The starting design is a 75-residue, three-helix minibinder that sits against a mostly helical face of its target, an anti-sigma factor antagonist from Micromonosporaceae.

Target sequence: MTDGRWEMSPDLESTAAELSLTVVRDGAEVRVAADGEVDMSTADSLRDCLDELLDQKPEKVVVDLAGVTFLDSSGIATLVRAYNRAINQGAGLNVVNCQANVRRVLELTGLLAVMTEGT

Starting design: SRKREIFLRVMREAFEKKAKEVPEEYAEQLEEALEKYEKAIEAREDDDDDGEFTDEEVEEMAENFADIAIDAALN

Co-folded model of the target and the binder:
Amino acid sequence: MTDGRWEMSPDLESTAAELSLTVVRDGAEVRVAADGEVDMSTADSLRDCLDELLDQKPEKVVVDLAGVTFLDSSGIATLVRAYNRAINQGAGLNVVNCQANVRRVLELTGLLAVMTEGT
Amino acid sequence: SRKREIFLRVMREAFEKKAKEVPEEYAEQLEEALEKYEKAIEAREDDDDDGEFTDEEVEEMAENFADIAIDAALN
Repeated sequence: MTDGRWEMSPDLESTAAELSLTVVRDGAEVRVAADGEVDMSTADSLRDCLDELLDQKPEKVVVDLAGVTFLDSSGIATLVRAYNRAINQGAGLNVVNCQANVRRVLELTGLLAVMTEGT
Repeated sequence: SRKREIFLRVMREAFEKKAKEVPEEYAEQLEEALEKYEKAIEAREDDDDDGEFTDEEVEEMAENFADIAIDAALN
């Protein structure tokens, strides 16, 4: 079982069926690239990654969902939690590069505009 | 702080708006979920944190909202 940590070993191909997270820092902005599926079994790993990044007090967190093929209510909850944390500490959080099905889920929940605002 | 109040307002508005856009059975579920969380906050008001949602409560509230909203769109 993958632990879903936001930093993965170089051997990602052996368990890529779950969720892989890659973090890139550029000054006061951090970007998290997610690859795989965000559901009840993987959402905690995304939450823990975002929590650790937000603990470092960035000015902006960008969640790159280009590699995310599935996002359910657990994934929505994780993103809203991180968004709320960012606002509470004076930071921004945005999602980018959503695939069509993921973008649809964000639209259905009314969160697409909120999380893509400021582009 | 003021930013927390803004976020809580956004979530309340999202619940209320979606409740007007979905079939009645889902609207009732959204209203019950919102009332549940608001009552839970009221029941523990008088904390030094002004009875605001914790990170865990935000996560739970958002998951419940998303479950109902997504189910409404699929059915």

The binder's helix 3 makes most of the contacts, running from target R81 and R85, past A77 and S73, to L108. Helix 1 lies alongside, resting F7 on target V80, Y83 and N84. All structures and outcomes here come from computation, not from experiment. Each round mutates the template, meaning the best design so far.

## Round 1: M11F+D67N

Does M11F+D67N make the binder stick better? No, predicted binding is far worse. Position 11, in helix 1, only grazes target V80 with either side chain. In helix 3, N67 keeps the hydrogen bond to target S73 but stops packing against it. The pose shifts, separating binder F7 from target V80 and binder I70 from target V105. Either mutation could be responsible.

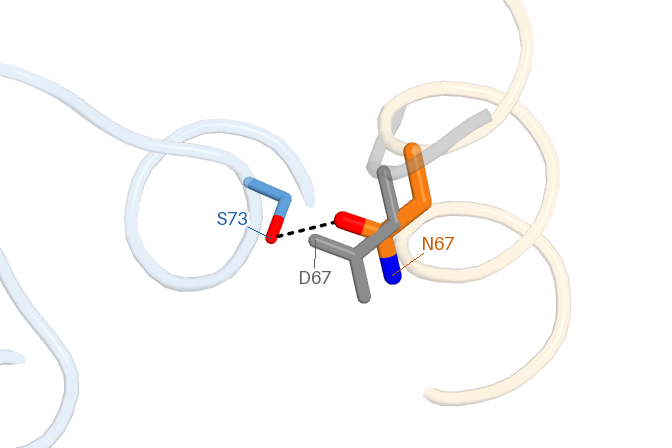
D67N beside target S73, with the old side chain gray, the new one orange and target residues blue. Dashes in these pictures mark polar contacts in a single prediction; a bond that most other predictions lack is treated as absent in the text.

## Round 2: A73Y

Does A73Y raise binding? It doesn't; it lowers the predicted affinity. Near the end of helix 3, tyrosine keeps alanine's contact with target L108 and adds a hydrogen bond to target R104, so the contacts leave the loss unexplained.

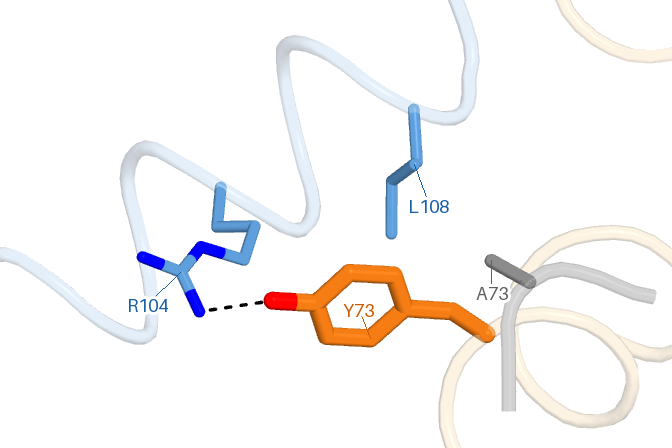
A73Y with target R104 and L108.

## Round 3: R4F+D67H

Is R4F+D67H likely to hurt the interaction? Yes, it is predicted to hurt badly. In helix 1, F4 loses arginine's contact with target N88. H67 merely brushes target S73, whose hydroxyl may be better served by a compact acceptor such as aspartate, though the two losses cannot be separated.

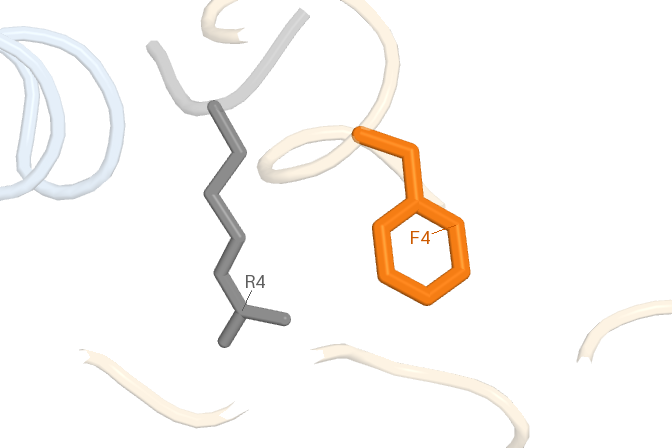
R4F, with the old binder laid onto the new pose and no target residue close enough to draw.

## Round 4: E63S

Does E63S tighten the binder's hold? No, modelled binding gets worse. Glutamate, midway along helix 3, lies against target S73, S74 and A77 and hydrogen-bonds to S74. Serine seems too short to fill that space, and a new salt bridge from binder D55 to target R81 does not compensate.

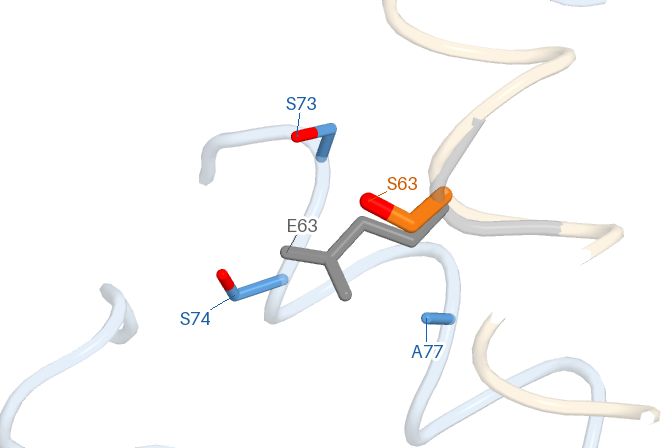
E63S with target S73, S74 and A77.

## Round 5: K3W+E63S

Does K3W+E63S raise affinity? It doesn't; the computed affinity falls sharply. In the template, K3 of helix 1 touches target I87, and E63 hydrogen-bonds to target S74. The variant cannot be placed reliably, so what the bulky tryptophan does is unclear.

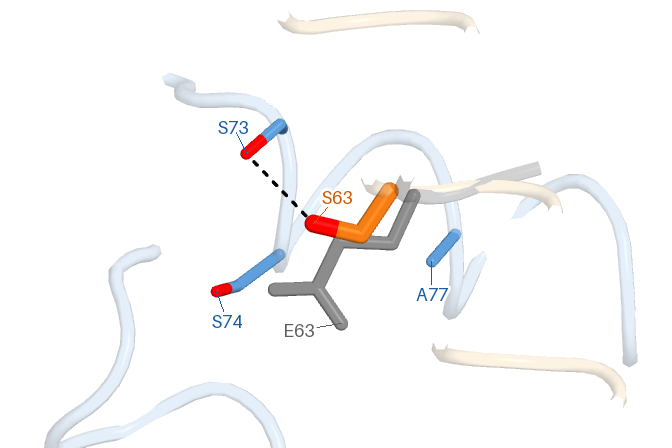
E63S in the double mutant, with target S73, S74 and A77.

## Round 6: A66N

Would A66N harm the interaction? Yes, the predicted harm is severe, and no dependable pose emerges. Binder A66, in helix 3, nestles against target S73 and I76, where there is probably little room for a larger, polar amide.

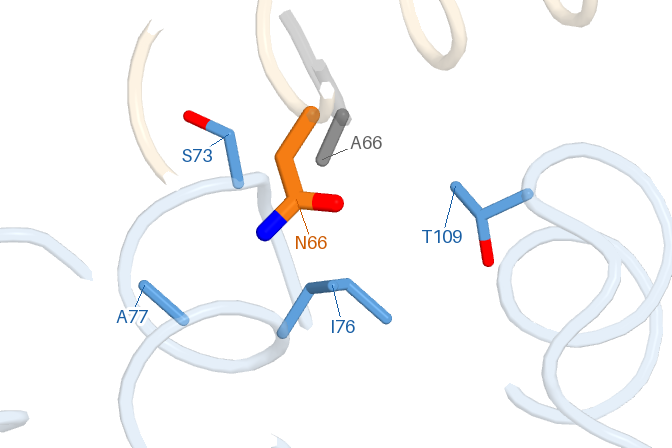
A66N laid onto the earlier design's pose, with target S73, I76, A77 and T109.

## Round 7: D55F+E59Q

Does D55F+E59Q help the binder stick? No, binding is expected to weaken. At the start of helix 3, F55 touches target R81 and R85 as aspartate does. Q59 relieves a like-charge approach to target D44 but gives up the salt bridge to R81. Removing two acids beside these arginines plausibly costs more than it saves.

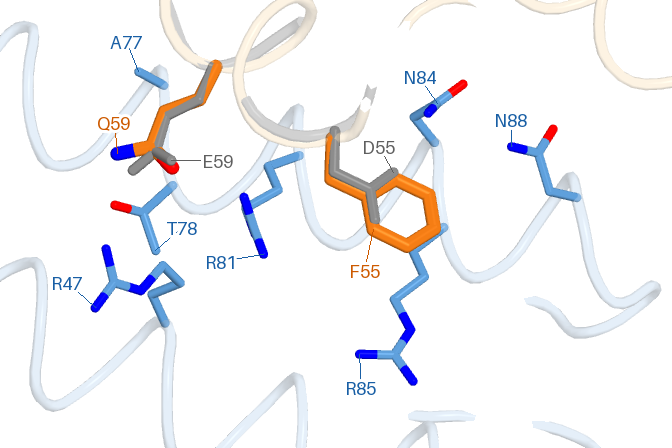
D55F+E59Q with target residues including A77, R81 and R85.

## Round 8: D55Q

Does D55Q strengthen binding? It doesn't; predicted binding drops. Glutamine hydrogen-bonds to target R81 but leaves R85, and binder E59 loses touch with target A77. Together with round 7, this suggests that a negative charge suits position 55 in this pose.

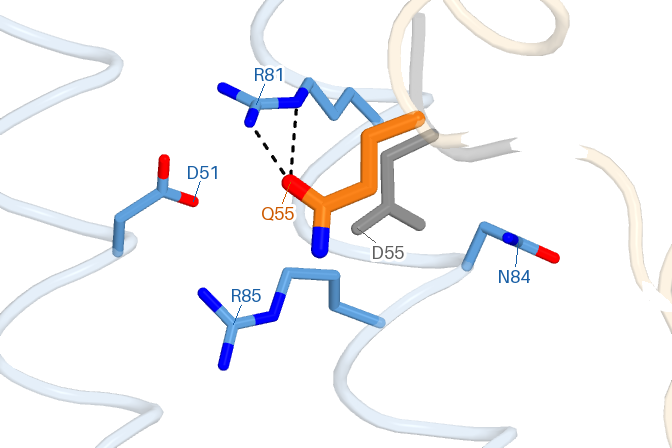
D55Q with target D51, R81, N84 and R85.

## Round 9: E63K

Is E63K likely to hurt the interaction? No, it is actually predicted to help, and it enters the template. Lysine forfeits the hydrogen bond to target S74 but still lies across S73, S74 and A77, while binder K3 gains contact with target N88. Given serine's showing, reach seems to matter more here than that bond, and the positive charge may also help.

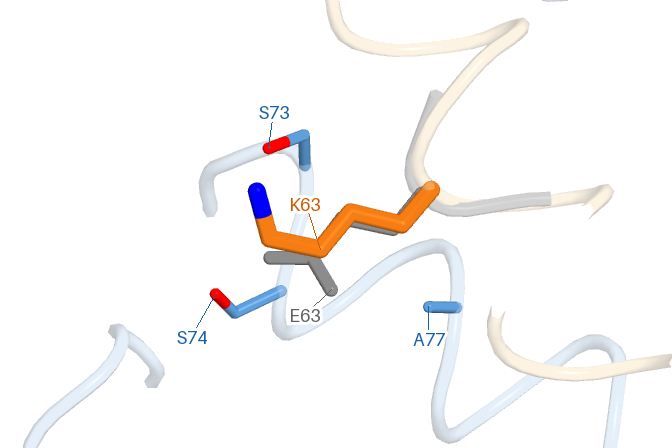
E63K with target S73, S74 and A77.

## Round 10: F65Y

Does F65Y make the binder stick better? No, computed binding is far worse. F65, in helix 3, rests on target T109. Tyrosine adds only a hydroxyl, yet the variant has no trustworthy pose, leaving no contacts to explain the drop.

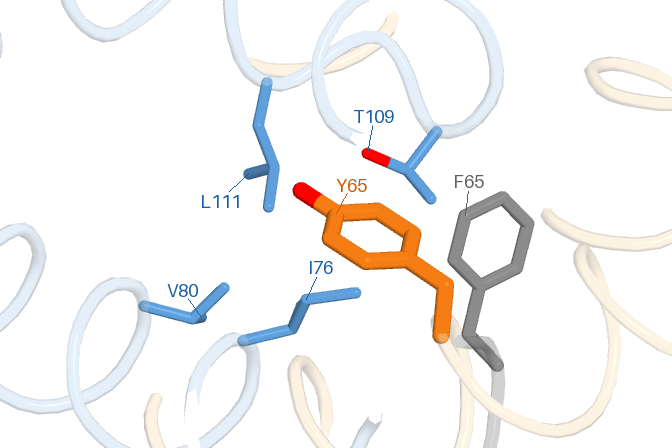
F65Y with target I76, V80, T109 and L111.

## Round 11: K36R+K63E

Does K36R+K63E raise binding? It doesn't; it greatly lowers the modelled affinity. Position 36, in helix 2, has no steady target contact before or after. E63 regains its hydrogen bond to target S74 but no longer packs against it, and binder V58 leaves target V80. Undoing round 9 probably contributes, although K36R may share the blame.

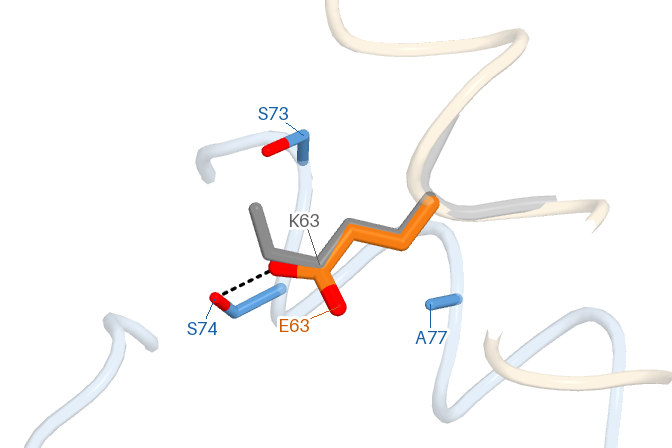
K63E with target S73, S74 and A77.

## Round 12: K3D+F65Y

Would K3D+F65Y harm the interaction? No, it is predicted to help greatly, and both mutations join E63K in the template. D3 touches target I87, where lysine touches N88. Y65 stays against target T109 and adds a hydrogen bond to its backbone.

The pose also shifts. Binder F7 gains target Y83 and V114, and binder V10 gains target A113. In exchange, binder D55 leaves target R81 and R85, and binder K18 loses its hydrogen bond to the backbone of target L108. Since F65Y alone fares so poorly, D3 may favor a pose that gives the hydroxyl a partner, but K3D is untested by itself.

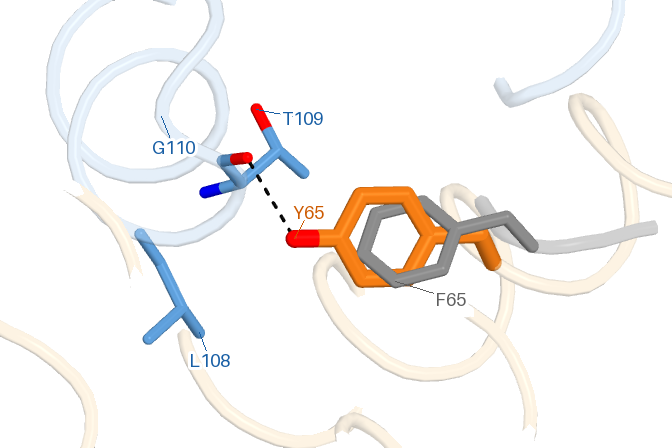
F65Y with target L108, T109 and G110.

## Round 13: A73Y

Does A73Y improve this template's hold? No, predicted binding is far worse. Alanine now rests on target R104, whereas tyrosine meets L108. The pose shifts, returning binder D55 to target R81 and R85 and undoing the new contacts of binder F7 and V10. The large ring may not fit the template's arrangement.

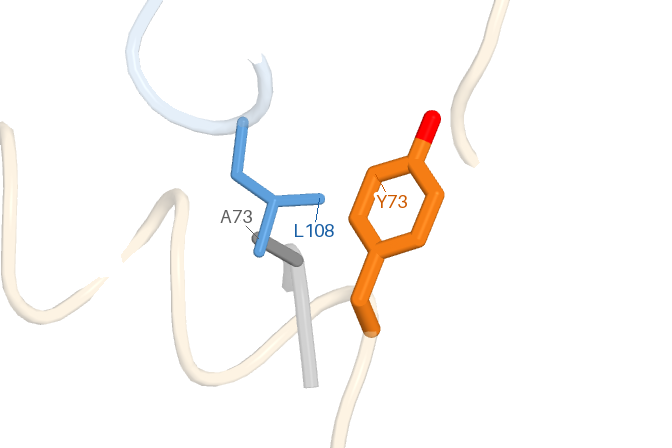
A73Y with target L108, the old binder laid onto the new pose.

## Round 14: V58I+A62G

Does V58I+A62G increase affinity? It doesn't; the expected affinity falls steeply, with no reliable pose. In the template's helix 3, V58 has no steady target contact, while A62 sits on target A77. Glycine removes that methyl group and may loosen the helix, though V58I could also contribute.

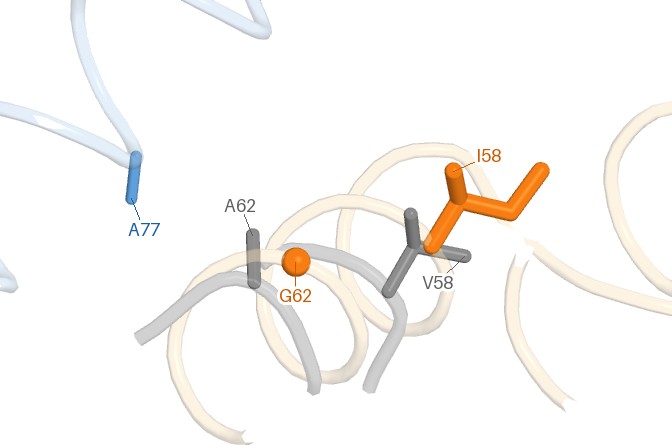
V58I+A62G with target A77.

## Round 15: E5R

Is E5R likely to hurt the interaction? No, predicted binding stays about the same, and the template is unchanged. Neither side chain at this helix 1 position steadily touches the target, which probably explains why reversing the charge matters so little.

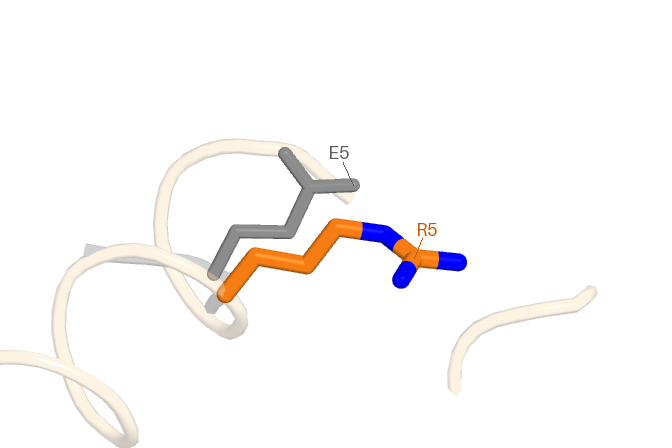
E5R, with no target residue close enough to draw.

## Round 16: K36R+A73Y

Does K36R+A73Y make the binder stick better? No, modelled binding is far worse, and the pose is uncertain. In the template, K36 makes no steady target contact and A73 touches target R104. The result fits the earlier trouble with tyrosine at 73, but does not isolate it from K36R.

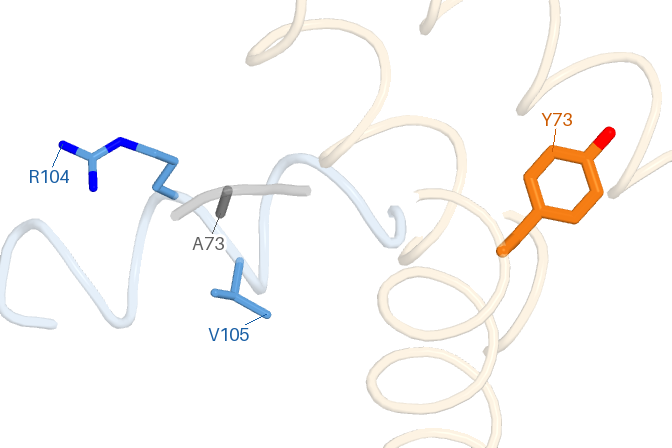
A73Y laid onto the earlier design's pose, with target R104 and V105.

## What the target wants

The best design is the round 12 template, K3D+E63K+F65Y, which is predicted to bind far better than the start, with a confidently modelled interface.

Final design: SRDREIFLRVMREAFEKKAKEVPEEYAEQLEEALEKYEKAIEAREDDDDDGEFTDEEVEEMAKNYADIAIDAALN

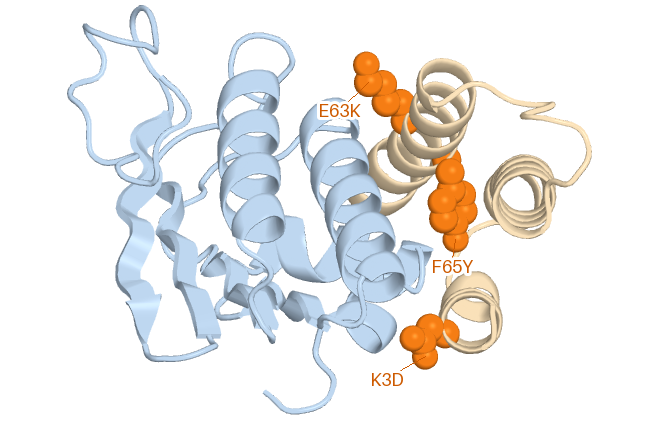
The final complex, with the target pale blue, the binder pale orange and side chains that differ from the start as orange spheres.

The predictions favor a binder whose helix 3 fits closely, with small alanines at 62, 66 and 73 facing target A77, I76 and R104, respectively. They favor a long lysine at 63 over target S73 and S74, and probably aspartate at 67 to hydrogen-bond to S73. Tyrosine at 65, bonded to the backbone of target T109, is favored only in the company of binder D3.

On helix 1, nonpolar F7, V10 and M11 cover target Y83, L111, A113 and V114, while binder K18 forms a salt bridge with target E107. The predictions argue against enlarging binder residues 66 or 73 and against shortening 63. On the weaker evidence of paired mutations, they also discourage replacing D67 or putting glycine at 62.